Designing a minibinder against a Lactiplantibacillus HNH motif protein

The target is an HNH endonuclease signature motif containing protein from Lactiplantibacillus, and the sequence used may be just one domain of it. Its binding site combines several helices with a short strand and the loop leading into it. All structures and effects on binding here are presumably reasonable estimates from computational prediction, and none has been measured.

Target sequence: MRMKVCRMSGCNELVSYEQENPFCAKHASCYKPRPYQHYNKWERKQLSKDYNHNYRDKEANAFYHSVAWRKLSRVAKERAYMTCECCGHTALGKGKLVVDHITPRRIDKRKQLDSNNLWVLCYSCHYWKGQLEQDIYEDGDENFISNLDVATQWNKESCREWILAHKH

Starting binder, 79 residues: MADEELFEGMTEEALEKLRDDPELRETLIEVAIAAGIDPESPKDEFVGEMSFLFREHGLELAPADFKAIEEALEERRRR

The predicted pose of the binder on its target:
């Protein structure tokens, strides 16, 4: 393991080269990374968007227009009998349901066509699913691994319980 | 229809997002154009795509936004 010297002036303690905090344990409180709490959600998303310069939009557009997605989405709605799988609302007209991912595409694209990762939501539950995602996932490519870990802790039922608790 | 009419009736949060993000706005216009020239595909698939594009850009559409988009896409298909 590669080592470097603690960043505190005059300190000779060694820290791992790969350690995020460049201070030793004695001086760890001197580490003051940029204050993430000063970034609102909009600012964090602007930084992520700048990093991914239109690629995500083109890729997402291609995915949602794909034959594979359209077939899978239509099958999902049929299997749900045009009924919201979260709250039980039955859509009587077209355009009232969205096929959503339990683990979002932006978190784990390996699951984007996995039928076990899809569920059918009314617009209201879809809105609250988005609020849940904002609460539990962090924006930015640097959070990719931690977001994958978070995704393993959530499933259809736990998402449903959260949404039903918050729609009130 | 004019591009700005596509988003008529959306919530102020959605309209603000569109003002702040012209690339999102242009992509959504492309989706609306595709929906108008493909009347056999269900309208809700394009509504769903628009909602996910907004979500990718940090905004969850409220139910009122969905209704506004549905009306705009229906208007395009009457041509």

The starting binder meets the target mainly through its fourth and fifth helices. Its Asp38, Asp44 and Glu45 form salt bridges with the target's Arg70, Lys77 and Arg74, respectively. Binder Phe52 lies against target Tyr64, Val98, Asp100 and His126, while binder Arg55 pairs with the target's Asp100 and Glu133. All substitutions below are in the binder.

The first variant is Phe66→Met + Arg76→Tyr, both in helix 5. Phe66 rests against the target's Tyr123 and His126, while Arg76 has no lasting contact. Predicted engagement of the target intensifies, making this the best design so far. Met66 keeps the same partners, and Tyr76 stays free of the target. The pose shifts, bringing binder Asp44 against target Tyr123, Ser51 against His126, and Glu49 into a salt bridge with Arg70. A flexible methionine may let the helices settle better, though neither substitution is tested alone.

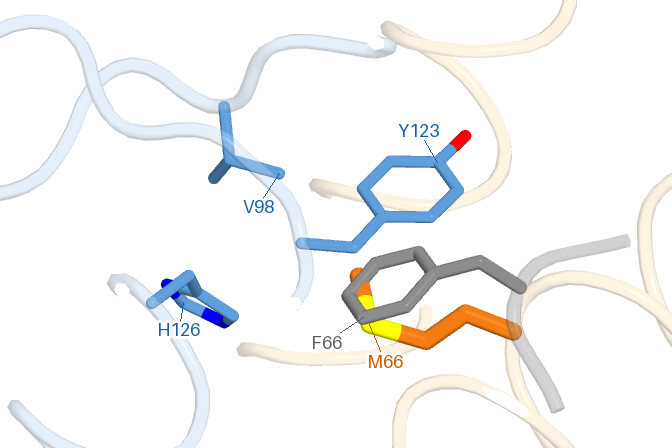
Phe66→Met beside target Val98, Tyr123 and His126, with the old side chain gray, the new one orange and target residues blue. Only one of the repeated predictions is pictured each time, with dashes for its possible hydrogen bonds; only those that persist from model to model count as bonds in the text.

Leu59→Met changes a loop residue that makes no regular contact with the target. The complex is predicted to hold about as tightly as the best design so far, and the substitution is not kept. Met59 finds no partner either, which may explain the indifference, although the pose moves and a few contacts elsewhere lapse.

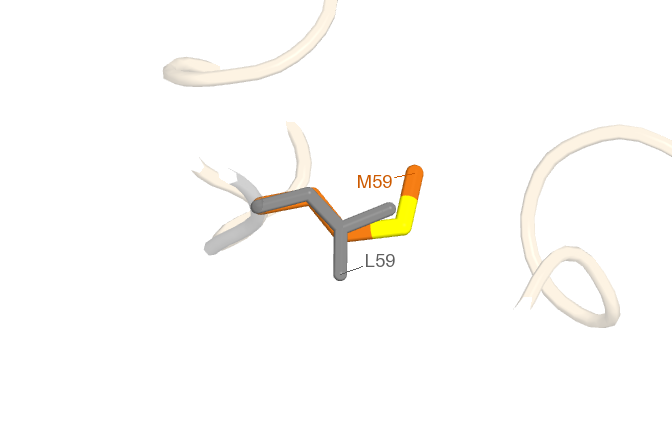
Leu59→Met, with the old binder overlaid on the new pose and no target residue near enough to draw.

Glu5→Tyr + Glu49→Asp + Arg55→Leu alters helices 1 and 4. Glu5 is off the interface, and Glu49 bonds to the target's His65 and Arg70. Arg55, besides its salt bridges, hydrogen-bonds to target His126, including its backbone. The prediction is a large impairment, with no reliable placement of the binder. Leucine cannot replace arginine's charge or hydrogen bonds, and aspartate shortens the reach at position 49, so either could be responsible.

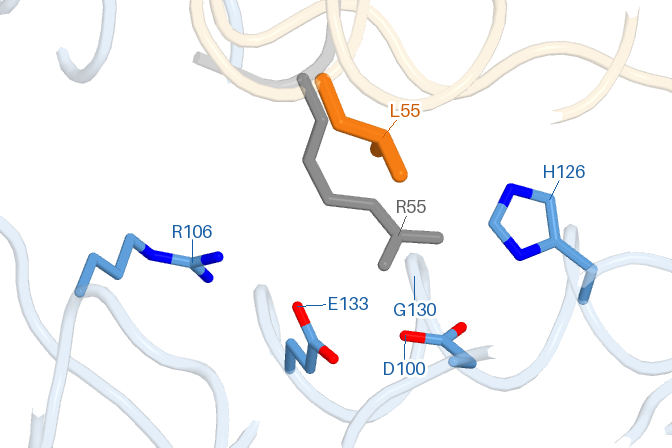
Arg55→Leu overlaid on the earlier pose, near target Asp100, His126 and Glu133.

The binder is next altered by Ser51→Tyr, at a helix 4 serine that touches and hydrogen-bonds to the target's His126. Its predicted grip loosens greatly, and no dependable pose emerges. Tyrosine retains a hydroxyl but carries it on a large ring, which probably cannot fit where serine sits.

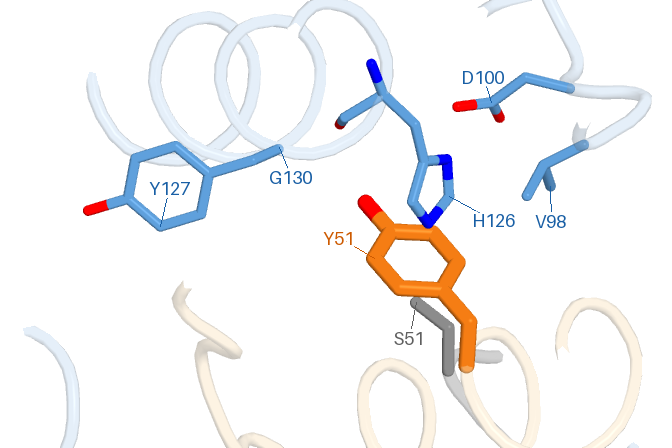
Ser51→Tyr overlaid on the earlier pose, near target Val98, Asp100, His126 and Tyr127.

Glu49→Ala + Ser51→Ala replaces the helix 4 residues that hydrogen-bond to target His65 and His126. Set against the best design so far, this variant is predicted to be a far weaker binder, and its position on the target is uncertain. Alanine suits a helix and is unlikely to clash, so the missing polar interactions are the likelier cause, in unknown shares.

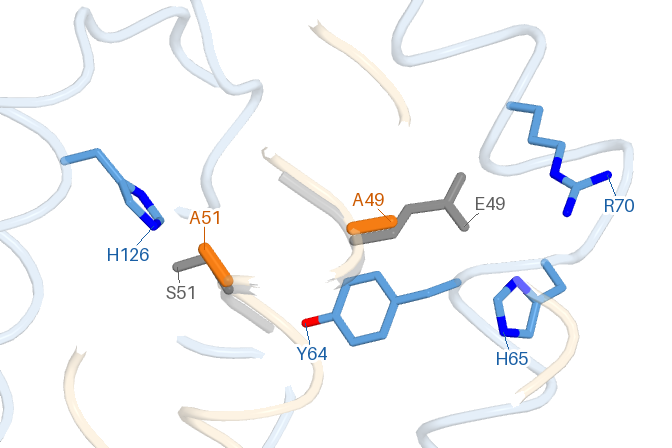
Glu49→Ala + Ser51→Ala overlaid on the earlier pose, with target Tyr64, His65, Arg70 and His126.

Pro39→Glu changes a loop residue with no persistent target contact, next to binder Asp38. The modeled complex suggests tighter binding, and this becomes the best design so far. Glu39 gains no partner, but the pose shifts. Binder His57 hydrogen-bonds to target Asp57, binder Lys67 comes near the like-charged target Lys96, and the salt bridge from binder Glu49 to target Arg70 is among the contacts lost. This mixed exchange does not explain the gain. A freer loop, or added negative charge near a basic part of the target, may help.

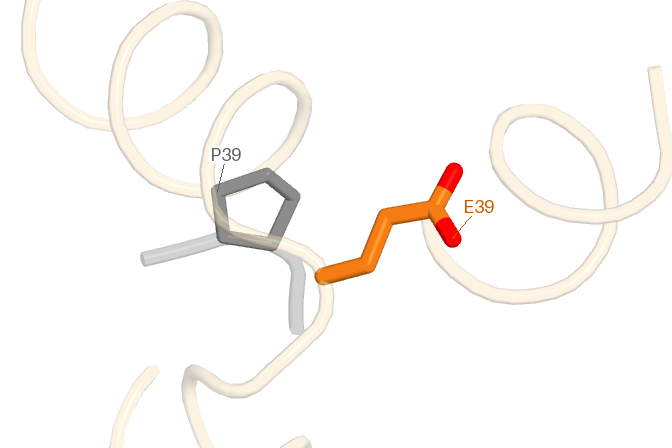
Pro39→Glu, with the old binder overlaid on the new pose and no target residue within drawing range.

Lys43→Ala + Ala64→Glu + Glu70→His spans helices 4 and 5. Only Glu70 has steady contacts, a salt bridge to the target's Lys96 and a hydrogen bond to its Tyr123. Predicted engagement intensifies greatly, and all three substitutions are carried into the best design so far. His70 keeps the hydrogen bond and lies against Lys96, while Ala43 and Glu64 make no steady contact. Binder Ser41 now hydrogen-bonds to target Arg74, binder Asp44 meets target Lys96 and bonds to its backbone, and binder Lys67 no longer crowds that lysine. Better seating of the target's loop is a plausible reason, perhaps aided by removing a positive charge at position 43, but the credit cannot be divided.

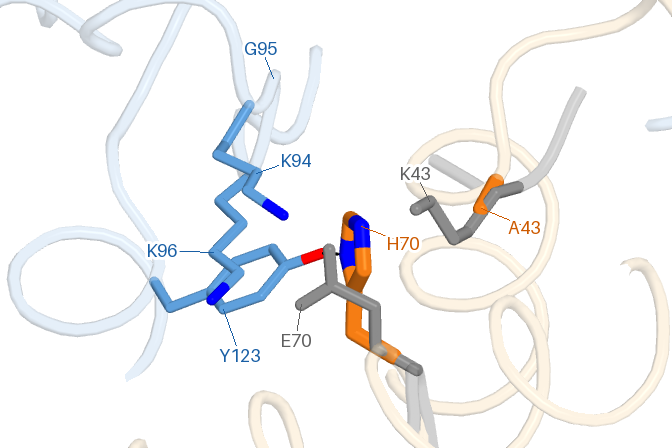
Glu70→His and Lys43→Ala, with target Lys94, Gly95, Lys96 and Tyr123.

Gly48→Tyr + Met66→Tyr + His70→Trp places large aromatic residues in helices 4 and 5. Gly48 only grazes target Val98, Met66 lies on Tyr123 and His126, and His70 sits between Lys96 and Tyr123. The complex is predicted to hold far less tightly than the best design so far, and no trustworthy arrangement is found. Crowding seems likely, perhaps most at the glycine, since position 66 has already accommodated a phenylalanine ring.

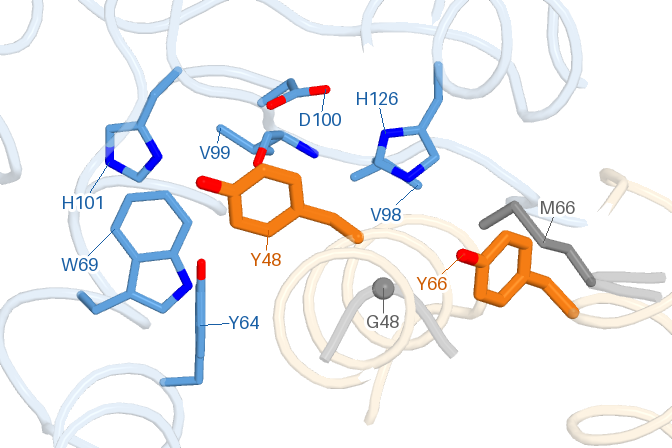
Gly48→Tyr and Met66→Tyr overlaid on the earlier pose, near target Tyr64, Val98, Asp100 and His126.

In Glu49→Thr + Leu53→Tyr + Pro63→His, the original Glu49 contacts target Tyr64 and hydrogen-bonds to His65. Leu53 brushes target Asp57, and Pro63, in helix 5, nestles against target Tyr123, Ser124 and Tyr127. A large impairment is predicted, with the binder in a different pose. Thr49 retains Tyr64 but loses the hydrogen bond, His63 loses Tyr127, and Tyr53 only skims the target's Arg56 and Asn61. The replacements appear to fit the original surface less well.

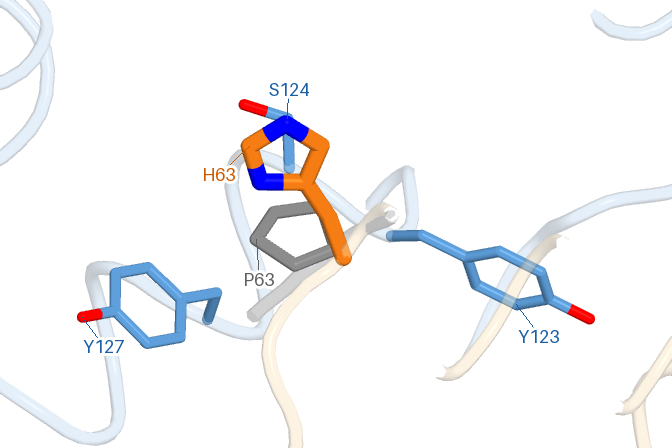
Pro63→His, with the old binder overlaid on the new pose, beside target Tyr123, Ser124 and Tyr127.

Ala34→Met + Arg55→Gly alters a helix 3 residue in light contact with target His65, along with the arginine that bridges Asp100 and Glu133. The binder's modeled grip is greatly loosened, leaving its pose unresolved. Glycine removes the salt bridges and tends to destabilize helices, though the larger Met34 could also interfere.

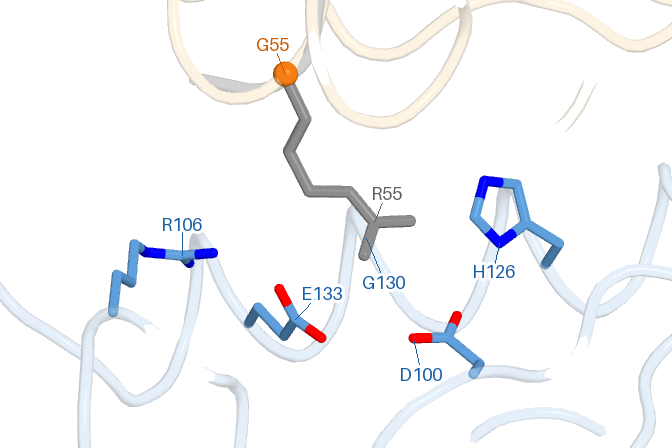
Arg55→Gly overlaid on the earlier pose, near target Asp100, His126 and Glu133.

Arg55→Lys + Glu56→Thr + Glu71→Ser changes the same arginine and two glutamates. Glu56 lightly touches the target's His53 and Arg106, and Glu71 forms a salt bridge with its Lys96. This variant is expected to bind far more weakly than the best design so far and cannot be placed with confidence. Lysine keeps the charge but lacks the broad guanidinium group that lets arginine bond to several partners at once. Losing the glutamates may matter too.

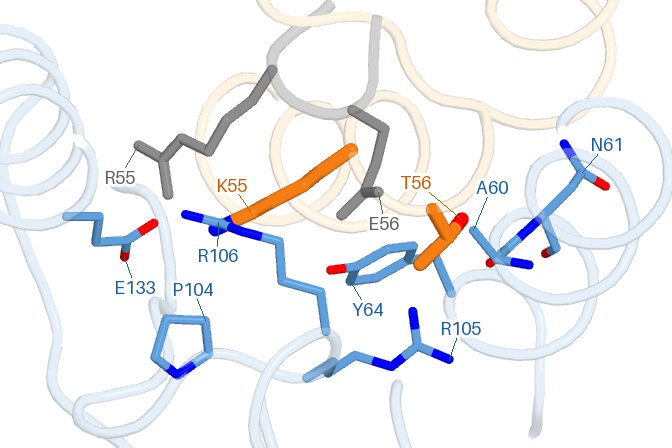
Arg55→Lys and Glu56→Thr overlaid on the earlier pose, near target Asn61, Tyr64, Arg106 and Glu133.

Asp44→Gly + Glu49→Tyr replaces two acids in helix 4. Asp44 pairs with target Lys77, lies against Gly95 and Lys96, and hydrogen-bonds to the backbone of Lys96 and Leu97, while Glu49 contacts Tyr64 and His65. The modeling suggests much looser binding and yields no convincing pose. Glycine probably releases the target's loop, and tyrosine may be a poor match for the space beside His65.

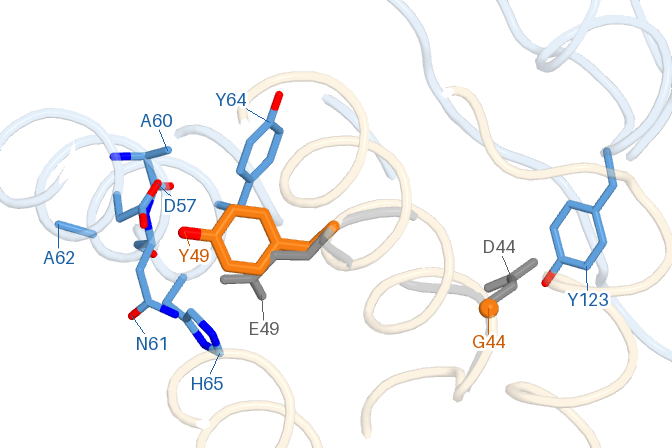
Asp44→Gly + Glu49→Tyr overlaid on the earlier pose, with target Asn61, Tyr64, His65 and Tyr123.

Asp44→Glu + Arg55→Asp + Glu60→Tyr changes the residue holding that loop, the bridging arginine, and a loop glutamate resting on target Tyr127 and Gly130. Predicted engagement wanes sharply, and the binder has no well-defined position. Asp55 would face the target's acidic Asp100 and Glu133, so repulsion is a likely cause. It could mask any effect of the other substitutions.

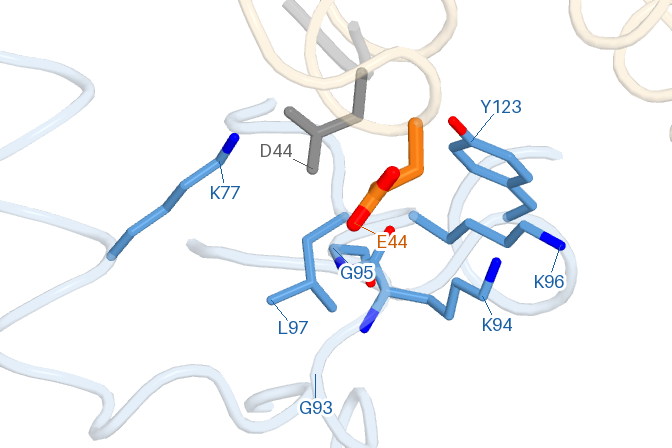
Asp44→Glu overlaid on the earlier pose, near target Lys77, Gly95, Lys96 and Leu97.

Ser51→Gln puts a longer polar side chain in place of the serine bonded to target His126. The complex is predicted to hold far less tightly than the best design so far. Gln51 still touches His126 but makes no hydrogen bond to it. Binder Phe52 loses contact with that histidine, Arg55 loses its bond to the histidine's backbone, and binder His57 lets go of target Asp57. New contacts with the target's Asn61, Arg70 and Arg74 do not compensate. The extra length seems to push the helix away from His126.

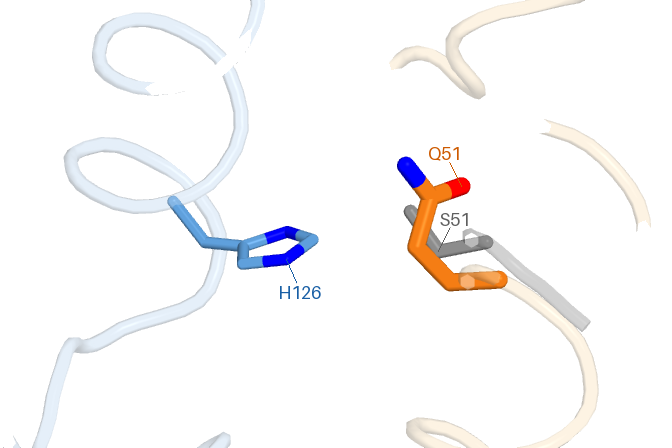
Ser51→Gln beside target His126.

Ser51→Leu tries a nonpolar residue at the same contact with target His126. A large impairment is the computed result, with no credible pose. Leucine adds bulk and cannot hydrogen-bond through its side chain. Together with tyrosine and glutamine, it suggests that this position has little room to spare.

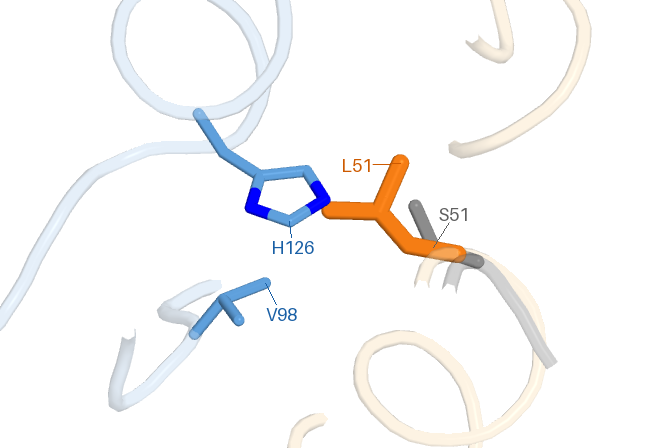
Ser51→Leu overlaid on the earlier pose, with target Val98 and His126.

Glu49→His + Arg55→Gln + Leu61→Glu alters the partner of target His65, the arginine at Asp100 and Glu133, and a loop leucine that just reaches target Tyr127. The predicted grip is much looser, and the binder's placement is unreliable. Glutamine can donate hydrogen bonds but cannot form salt bridges, which may be the problem, although the other changes cannot be excluded.

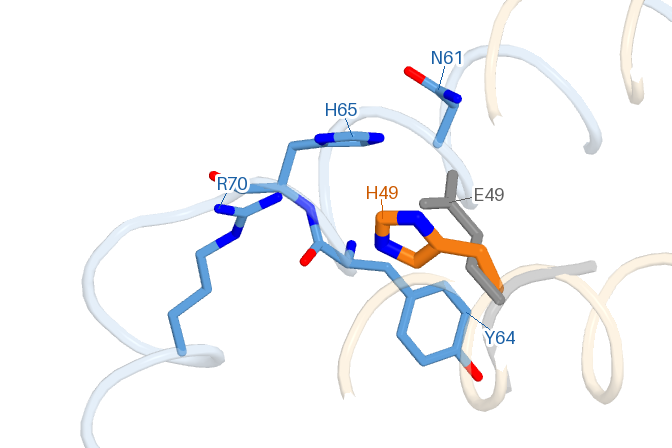
Glu49→His overlaid on the earlier pose, near target Asn61, Tyr64, His65 and Arg70.

Met66→Lys changes only the helix 5 residue lying against target Tyr123 and His126. This variant is predicted to be a far weaker binder than the best design so far, with no secure pose. Lysine resembles methionine in length and flexibility, so the likely cost is burying a charge among the target's rings.

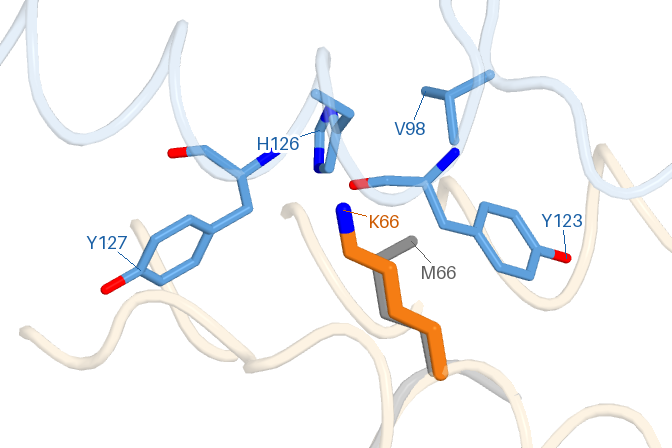
Met66→Lys overlaid on the earlier pose, among target Val98, Tyr123, His126 and Tyr127.

Glu45→Phe + Glu71→Asp changes the salt-bridge partners of target Arg74 and Lys96, in helices 4 and 5. The modeled outcome is much looser binding, without a settled arrangement of the two proteins. Phenylalanine gives up the charge and adds bulk, while the shorter aspartate may not reach Lys96. Either could account for the loss.

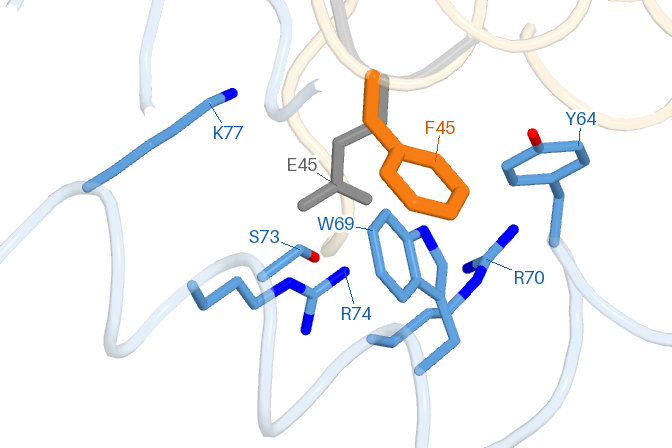
Glu45→Phe overlaid on the earlier pose, near target Trp69, Arg70, Arg74 and Lys77.

The best design overall carries Pro39→Glu + Lys43→Ala + Ala64→Glu + Phe66→Met + Glu70→His + Arg76→Tyr. It is predicted to bind far better than the starting binder, and its interface is modeled with confidence.

Final sequence: MADEELFEGMTEEALEKLRDDPELRETLIEVAIAAGIDEESPADEFVGEMSFLFREHGLELAPEDMKAIHEALEEYRRR

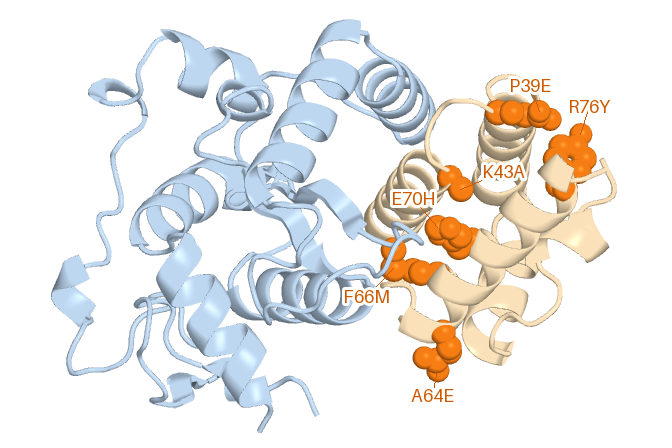
The final complex, with the target pale blue, the binder pale orange and side chains that differ from the start as orange spheres.

The predictions favor a close fit around the target's His126 and Tyr123. The clearest evidence comes from single substitutions: binder position 51 wants a small hydrogen-bonding residue, serine, and position 66 wants an uncharged, nonpolar one such as methionine. Phe52, Pro63 and His70 complete this surface in the model, though Phe52 is never varied.

The predictions also favor complementary charges, with binder Arg55 facing target Asp100 and Glu133, and binder Asp38, Asp44, Glu45 and Glu71 facing target Arg70, Lys77, Arg74 and Lys96. Binder Asp44 additionally holds the target's backbone, and Glu49 bonds to target His65. Every variant replacing Arg55 or Glu49 fares far worse, though always alongside other changes. Avoid bulk at position 51, lysine at 66, several large rings added to the interface at once, and loss of these charged partners. The predicted gains come from leaving that network's central residues in place while adjusting positions 66 and 70 and residues with no direct target contact.